# Reshaping a nanobody against a bacterial RidA protein

The target was a bacterial protein of the RidA family.

Target sequence: MSHHLEYVHGAGDDPRYNMPYTPAIKVHSGKLVYLAGVTAAPIYHSHPHVPAEFDGIPTDPGAQAELTMRNLRNVLRAAGGDLDDVVELTRFIVDLDKNQDAINAVMARHLGTHRPASTSVEVVRLATDPRLVLELAAVAAVPA

Starting nanobody (VHH): EVQLVESGGGLVQAGGSLRLSCVASGITIENQVMAWYRQPPGNERDWVATIDGDYTLLADSVKGRFTVSRDNAKNTLYLQMNSLEPEDTATYYCWDYDNVIWGQGTLVTVSS

Structure prediction before any mutation:
């Protein structure tokens, strides 16, 4: 666990419950990094969009989550950090009831024991390509 | 130049097995996210399997029958297909996520 971050629980955590997020994270030091939204689409792609560049987006939500987490980790590493430095995640999920279990399993594997503060909402569609079912907005605090 | 070349397709009886290969040149696949897709005749391209490092994920329709793997020394991606069914008939494509590169495809025909 990153020592520059402190998990904050209300009246203390309750081990009866599996909590995939922490209610709050206190940042003691480091530099804030605000990430653009990350999906299963390649991070760099043409603008205006060229549809063929998105043909390899898998329809499977687990496969999309794998690509999304790989892209997230790559951006964090370019900023000098890693997934353990993520403070806050917002998850935008298409067809939440159908897709969330596969997404949750993949994200849990990548995050290990780290529990960013997190919000999840269902959305009608995501902007880059209609196949996308997951987008992550993230804030990290990277140690100096 | 980056190239992906699939091989190993052919005609096989239902219940049989095939192993597809995808040989990469111009890149080292060890650090890439690699995938297999298939396109049944007259249909859209469907995702089959993904490999990222040692992590693999398979489509529900092929779980328990197909395995994806790679041999980094040979720079080759594999798809082992067992217990083949007529519904598995398709052109199979290798895909490199990071370079956005498709192979040419290899045809698998499963006869009843």
């Amino acid at each position: 666990m990153s020592h520059h971050l402190e998990y904050v629980h209300g009246a203390g955590d309750d081990p009866r419950y599996n909590m995939p997020y922490t209610p709050a994270i206190k940042v003691h030091s480091g530099k804030l990094v605000y990430l653009a939204g990350v999906t299963a689409a390649p991070i760099y792609h043409s603008h205006p969009h060229v549809p063929a560049e998105f043909d390899g987006i898998p329809t499977d939500p687990g496969a999309q989550a794998e690509l999304t987490m790989r892209n997230l980790r790559n951006v964090l590493r370019a900023a000098g950090g890693d997934l353990d430095d993520v403070v806050e995640l917002t998850r935008f999920i298409v067809d939440l009831d159908k897709n969330q279990d596969a997404i949750n399993a993949v994200m849990a594997r990548h995050l290990g024991t780290h529990r960013p503060a997190s919000t999840s909402v269902e959305v009608v569609r995501l902007a880059t390509d209609p196949r996308l079912v997951l987008e992550l907005a993230a804030v990290a605090a990277v140690p100096a | 130049e980056v190239q992906l070349v699939e091989s190993g397709g052919g005609l096989v009886q239902a219940g049989g097995s095939l192993r597809l290969s995808c040989v990469a040149s111009g890149i080292t696949i060890e650090n890439q996210v690699m995938a297999w897709y298939r396109q049944p005749p007259g249909n859209e391209r469907d995702w089959v399997a993904t490999i990222d490092g040692d992590y693999t994920l398979l489509a529900d329709s092929v779980k328990g029958r197909f395995t994806v793997s790679r041999d980094n020394a040979k720079n080759t991606l594999y798809l082992q297909m067992n217990s083949l069914e007529p519904e598995d008939t398709a052109t199979y494509y290798c895909w490199d996520y990071d370079n956005v590169i498709w192979g040419q495809g290899t045809l698998v025909t499963v006869s009843s």

The site comprised a helical surface, including target A63, E66, L67, R70 and R109, and neighboring loops carrying P42, G56 and P58. Residues are numbered sequentially along each chain, without an antibody numbering scheme.

All structures and binding effects here were computed, and none has been tested by experiment. Each variant was made by mutating the running best, initially the starting nanobody, and was compared with it. Only predicted improvements were carried forward.

## 1. Y97L

Y97L, in CDR3, was predicted to weaken binding greatly. The tyrosine had rested against target A40, P42 and L67, hydrogen bonding to N71 and the backbone of A40 and A41. Leucine lacks both the flat ring and the hydroxyl, and the variant found no reliable binding position.

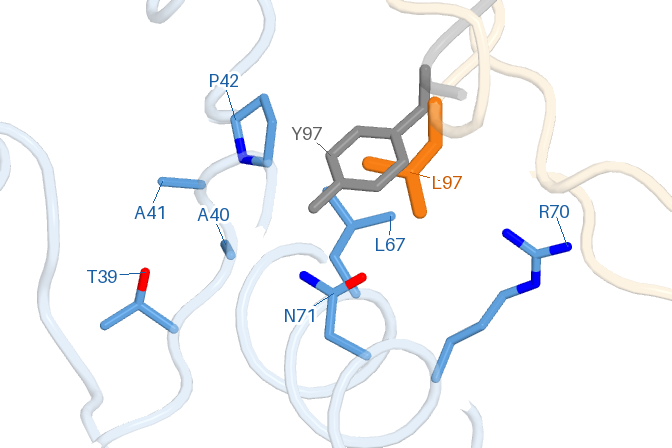
Y97L near target A40, A41, P42, L67 and N71, with the old side chain gray, the new one orange and target residues blue. These views use one predicted model apiece and draw its polar contacts as dashes; the text follows the consensus of the predictions, so the two can differ.

## 2. V33Y and T50I

Combining V33Y in CDR1 with T50I in CDR2 left predicted binding about the same. Tyrosine kept valine's contacts with target L67 and R70 and added E66. Isoleucine reached target A63, whereas threonine had lacked a steady partner. Extra contact alone brought no evident benefit.

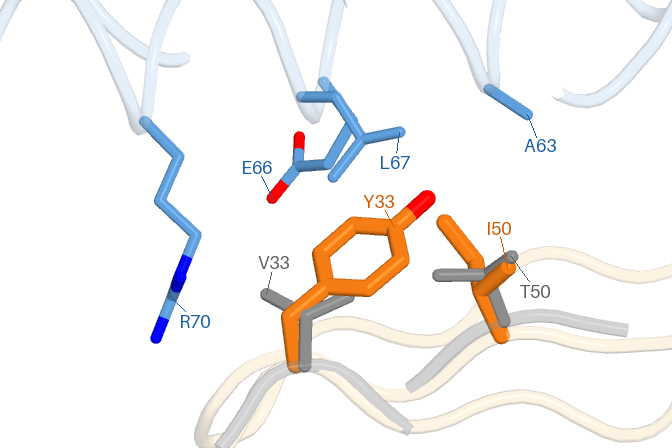
V33Y and T50I near target A63, E66, L67 and R70.

## 3. L57N

L57N, in CDR2, was predicted to weaken binding. Leucine had covered target G62 and A63, whose minimal side chains leave an exposed patch of helix. Polar asparagine was probably a poorer cover, and its placement was uncertain.

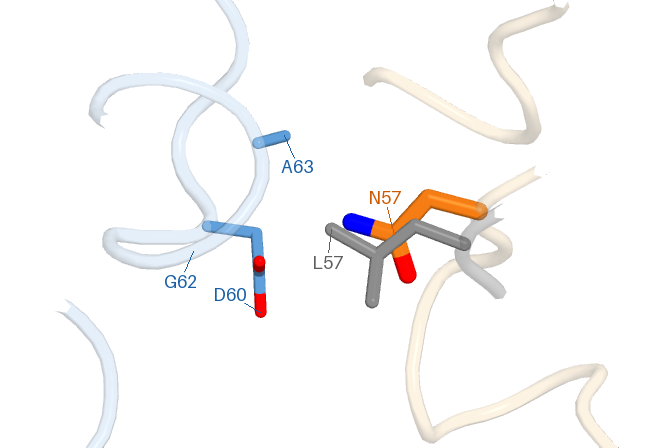
L57N beside target D60, G62 and A63.

## 4. D98Q

Predicted binding weakened sharply with D98Q in CDR3. The aspartate had formed a salt bridge with target R70. Glutamine can hydrogen bond but is uncharged, and the complex could no longer be modeled convincingly, suggesting that the charge pairing mattered.

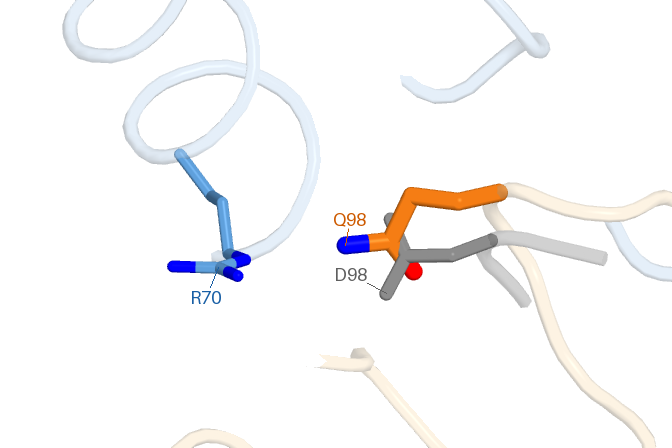
D98Q beside target R70.

## 5. L57E

L57E was predicted to weaken binding severely, and no dependable arrangement emerged. It replaced the hydrophobic cover over target G62 and A63 with a negative charge. Repulsion from nearby target D60 and E66 may explain why it fared worse than asparagine.

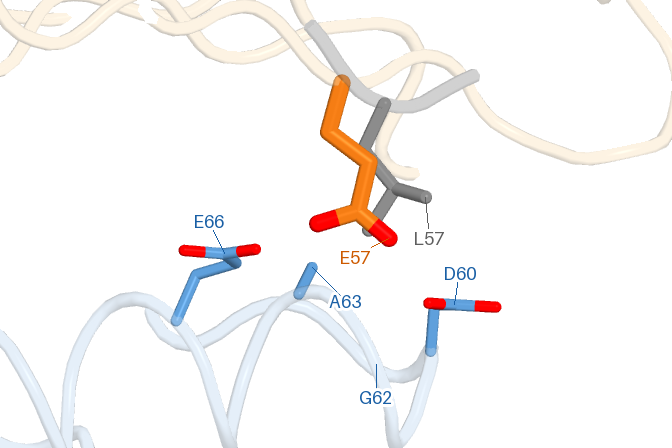
L57E near target D60, G62, A63 and E66.

## 6. V33A and M34P

The CDR1 mutations V33A and M34P together made little difference to predicted binding. Alanine retained target R70 but no longer reached L67, and neither residue at position 34 touched the target consistently. Binder L57 gained contact with target E66, and binder Y97 packed against target A41 and N71, perhaps offsetting the loss.

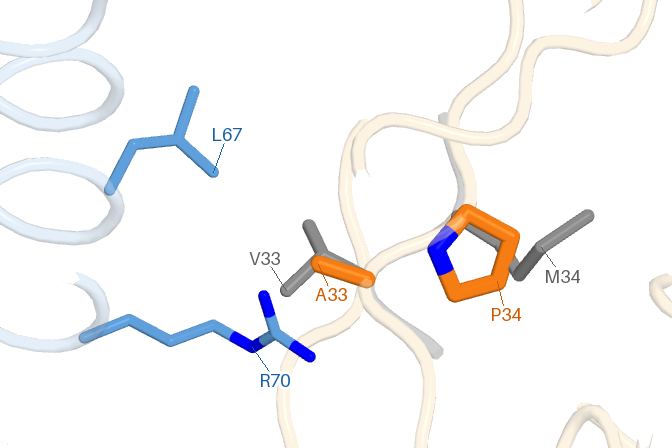
V33A and M34P, shown with target L67 and R70.

## 7. Y55T and W95T

A large weakening of binding was predicted for Y55T in CDR2 paired with W95T in CDR3. The tyrosine had leaned on target E66 and R109, and the tryptophan on G56. With both aromatics reduced to threonine, the model offered no trustworthy complex. The pair could not reveal which loss mattered more.

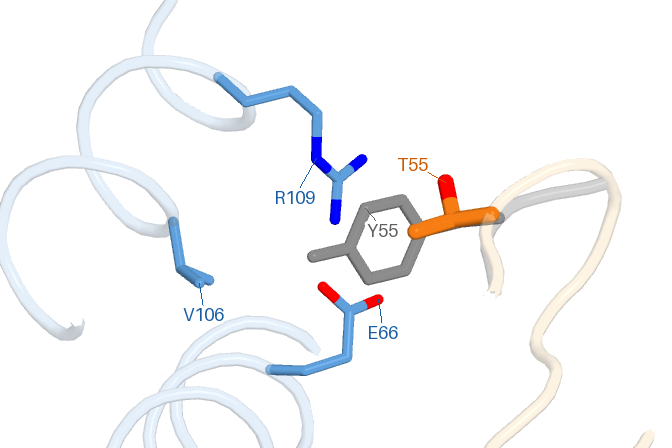
Y55T near target E66, V106 and R109, with the variant laid onto the earlier design's pose.

## 8. W95Y

W95Y was predicted to strengthen binding and became the running best. Tyrosine lay against target G56 as tryptophan had, while binder V100 gained contact with target P42. Glycine leaves its backbone accessible to a flat ring, and the smaller ring may have let CDR3 settle more comfortably.

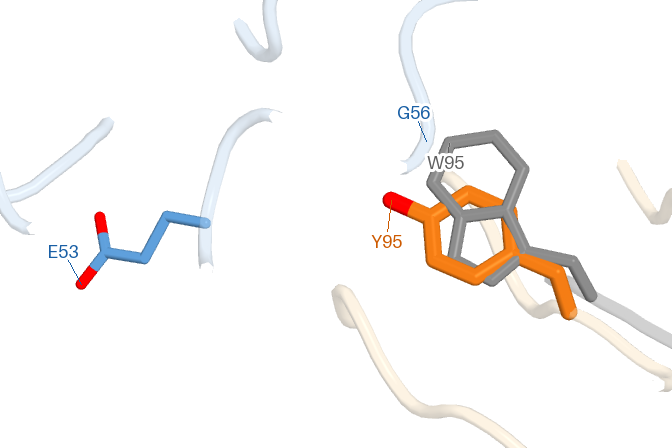
W95Y near target E53 and G56.

## 9. Y55V

With Y55V, predicted binding was essentially unchanged. In the running best, the tyrosine had packed against target E66 and R109 and hydrogen bonded to R109. Valine only grazed them, while binder L57 picked up E66. The tyrosine's interactions thus appeared dispensable.

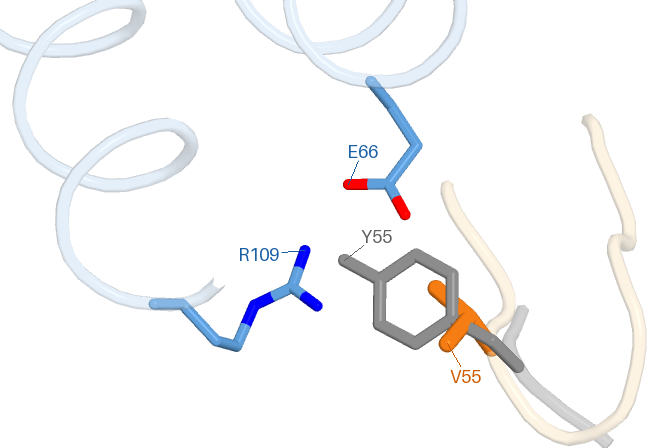
Y55V beside target E66 and R109.

## 10. Y55H and Y97V

Together, Y55H and Y97V were predicted to weaken binding. Histidine hydrogen bonded to target E66 and R109 and still packed against R109. Valine kept only target L67, giving up the tyrosine's interactions with A40, A41, P42 and N71. That loss was a plausible cause, though the two mutations were not separated.

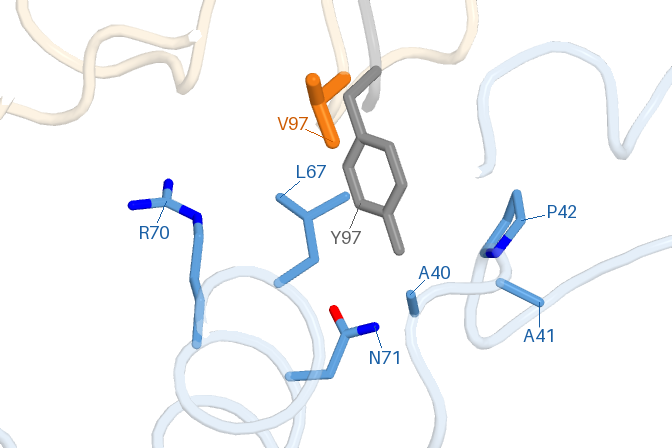
Y97V near target A40, A41, P42, L67 and N71.

## 11. Y97T

Y97T on its own also weakened predicted binding. Like valine, threonine touched only target L67, its hydroxyl apparently too short-reaching to replace the tyrosine's hydrogen bonds. Binder D52 came against target E66, a like charge, and binder Y55 lost its hydrogen bond to target R109.

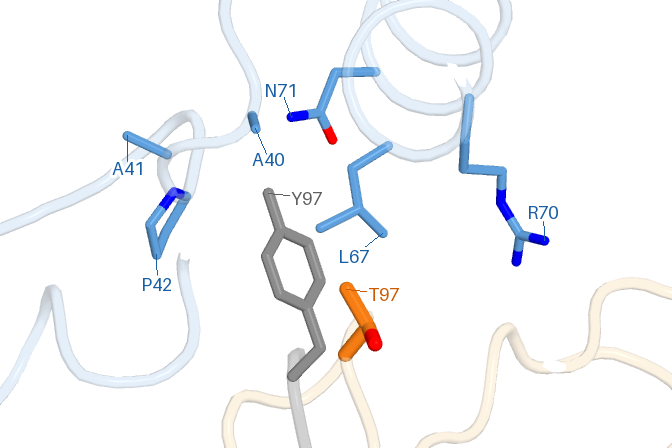
Y97T near target A40, A41, P42, L67 and N71.

## 12. L57F

Binding was predicted to strengthen with L57F, which joined W95Y in the running best. Phenylalanine kept target G62 and A63 and extended to E66 and V106. Meanwhile binder D52 met target E66, and binder Y55 lost both its E66 contact and its hydrogen bond to R109. Broader hydrophobic coverage probably outweighed these changes, consistent with the poor showing of asparagine and glutamate here.

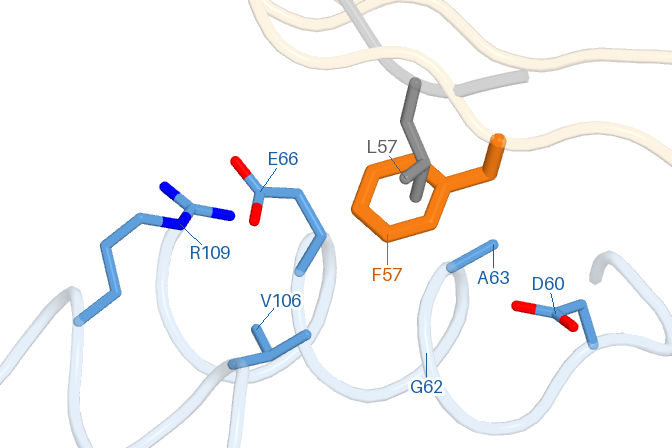
L57F near target G62, A63, E66 and V106.

## 13. Y97H

Y97H had no clear effect on predicted binding. Histidine gave up the tyrosine's interactions with target A40, A41, P42 and N71, but kept L67 and hydrogen bonded to the G56 backbone. The original hydrogen bonds therefore seemed replaceable, at least by another aromatic residue in this design.

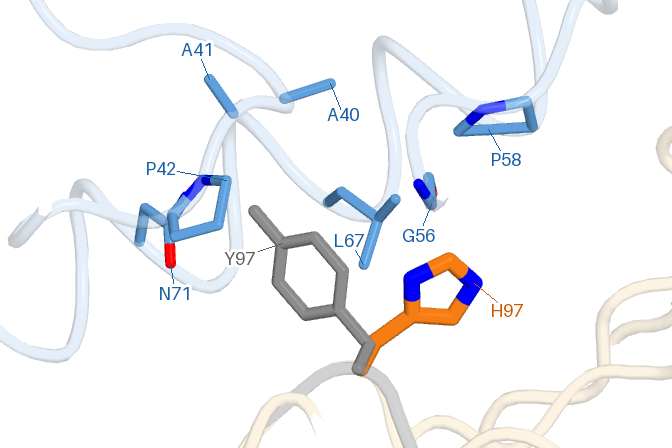
Y97H among target A40, A41, P42, G56, L67 and N71.

## 14. Y55W

Predicted binding held steady with Y55W. Tryptophan rested against target R109, as tyrosine had, and its larger ring found no new partner.

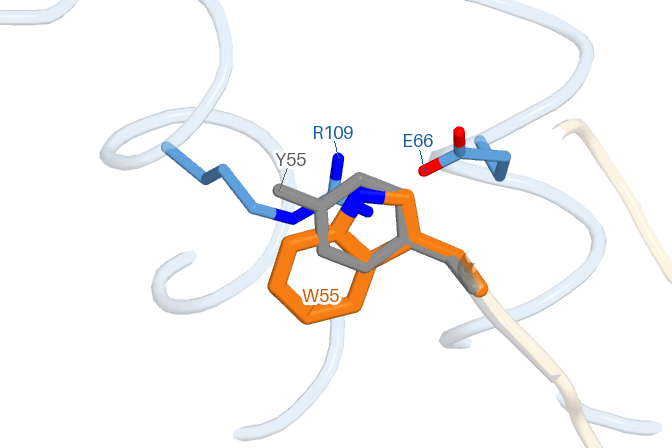
Y55W beside target E66 and R109.

## 15. V33E and Y97L

V33E combined with Y97L was predicted to weaken binding drastically, and no credible complex resulted. Valine had touched target L67 and R70, and glutamate might have paired with that arginine or been repelled by target E66. Because Y97L had already been very damaging alone, the glutamate's own effect remained unknown.

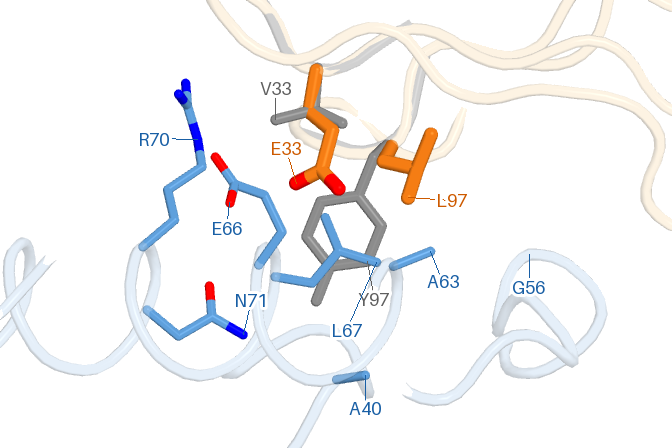
Y97L and V33E near target A40, E66, L67, R70 and N71, with the variant laid onto the earlier design's pose.

## 16. Y95F

Y95F was about neutral for predicted binding. Phenylalanine lay against target G56 just as tyrosine had, suggesting that the ring mattered more than its hydroxyl.

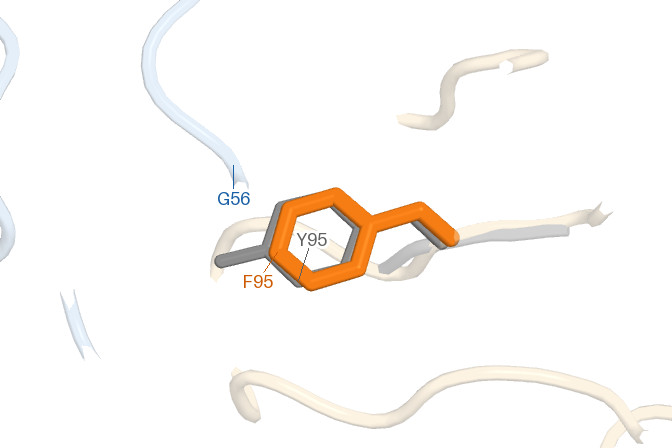
Y95F beside target G56.

## 17. V33A and Y55V

V33A and Y55V were jointly predicted to strengthen binding, and both entered the running best. Alanine kept target R70 and let go of L67, while valine maintained the contact with R109. These contacts did not explain the gain. Each mutation had appeared in a neutral variant before L57F was adopted, and neither could be credited individually here.

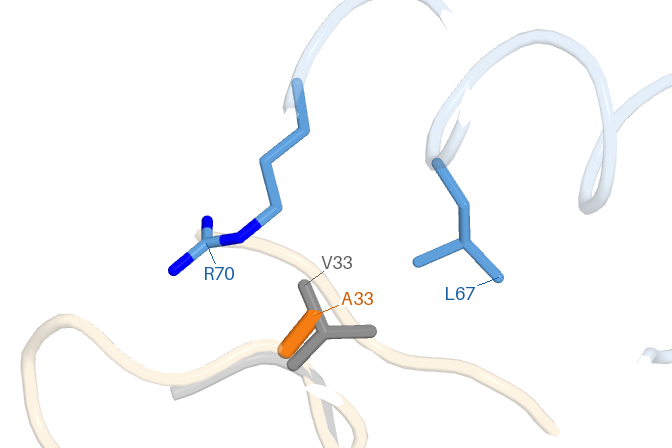
V33A beside target L67 and R70.

## 18. Y97Q

Y97Q was predicted to weaken binding. In the running best, the tyrosine now packed against target P58 and L67, without its earlier hydrogen bonds. Glutamine kept L67, lost P58 and hydrogen bonded to the G56 backbone, while binder D98 added packing against target R70. Histidine had been tolerated with the same contacts as glutamine, so a rigid, flat ring may be what this position needed.

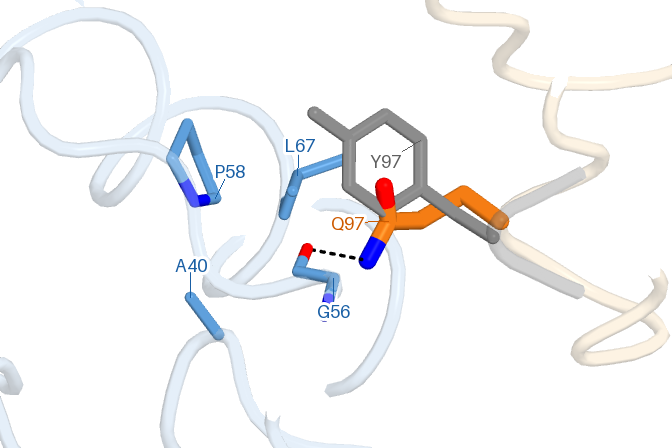
Y97Q near target A40, G56, P58 and L67.

## The resulting design

Variant 17 was the best overall, carrying V33A, Y55V, L57F and W95Y. It was predicted to bind far more strongly than the starting nanobody, with a confidently modeled interface.

Final sequence: EVQLVESGGGLVQAGGSLRLSCVASGITIENQAMAWYRQPPGNERDWVATIDGDVTFLADSVKGRFTVSRDNAKNTLYLQMNSLEPEDTATYYCYDYDNVIWGQGTLVTVSS

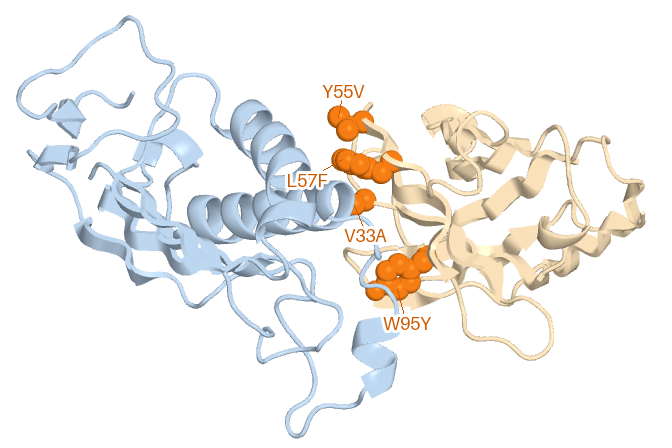
The final complex, with the target pale blue, the binder pale orange and side chains that differ from the start as orange spheres.

## What this target wants from a binder

The predictions favored three aromatic side chains and one charge pair. Binder position 57 did best with phenylalanine spread over target G62, A63, E66 and V106. Position 95 suited tyrosine or phenylalanine against target G56, and position 97 suited tyrosine or histidine beside target L67. Binder D98 supplied the negative charge opposite target R70.

Binder positions 33 and 55 were more permissive, with alanine and valine preferred as a pair in the final setting. Several other binder contacts persisted but were never tested by mutation: N31 hydrogen bonded through its backbone to target R70, Y37 and W102 met target G56, and W47 covered target P58, D60 and A63. Binder D52, also untested, ended in a salt bridge with target R70 despite lying near acidic E66.

The predictions argued against polar or acidic residues at binder position 57, neutralizing D98, nonaromatic residues at 97, and shrinking both 55 and 95 to threonine. Added bulk was favored where it covered the target's G62–A63 patch, but showed no benefit in the variants that enlarged position 33 or 55.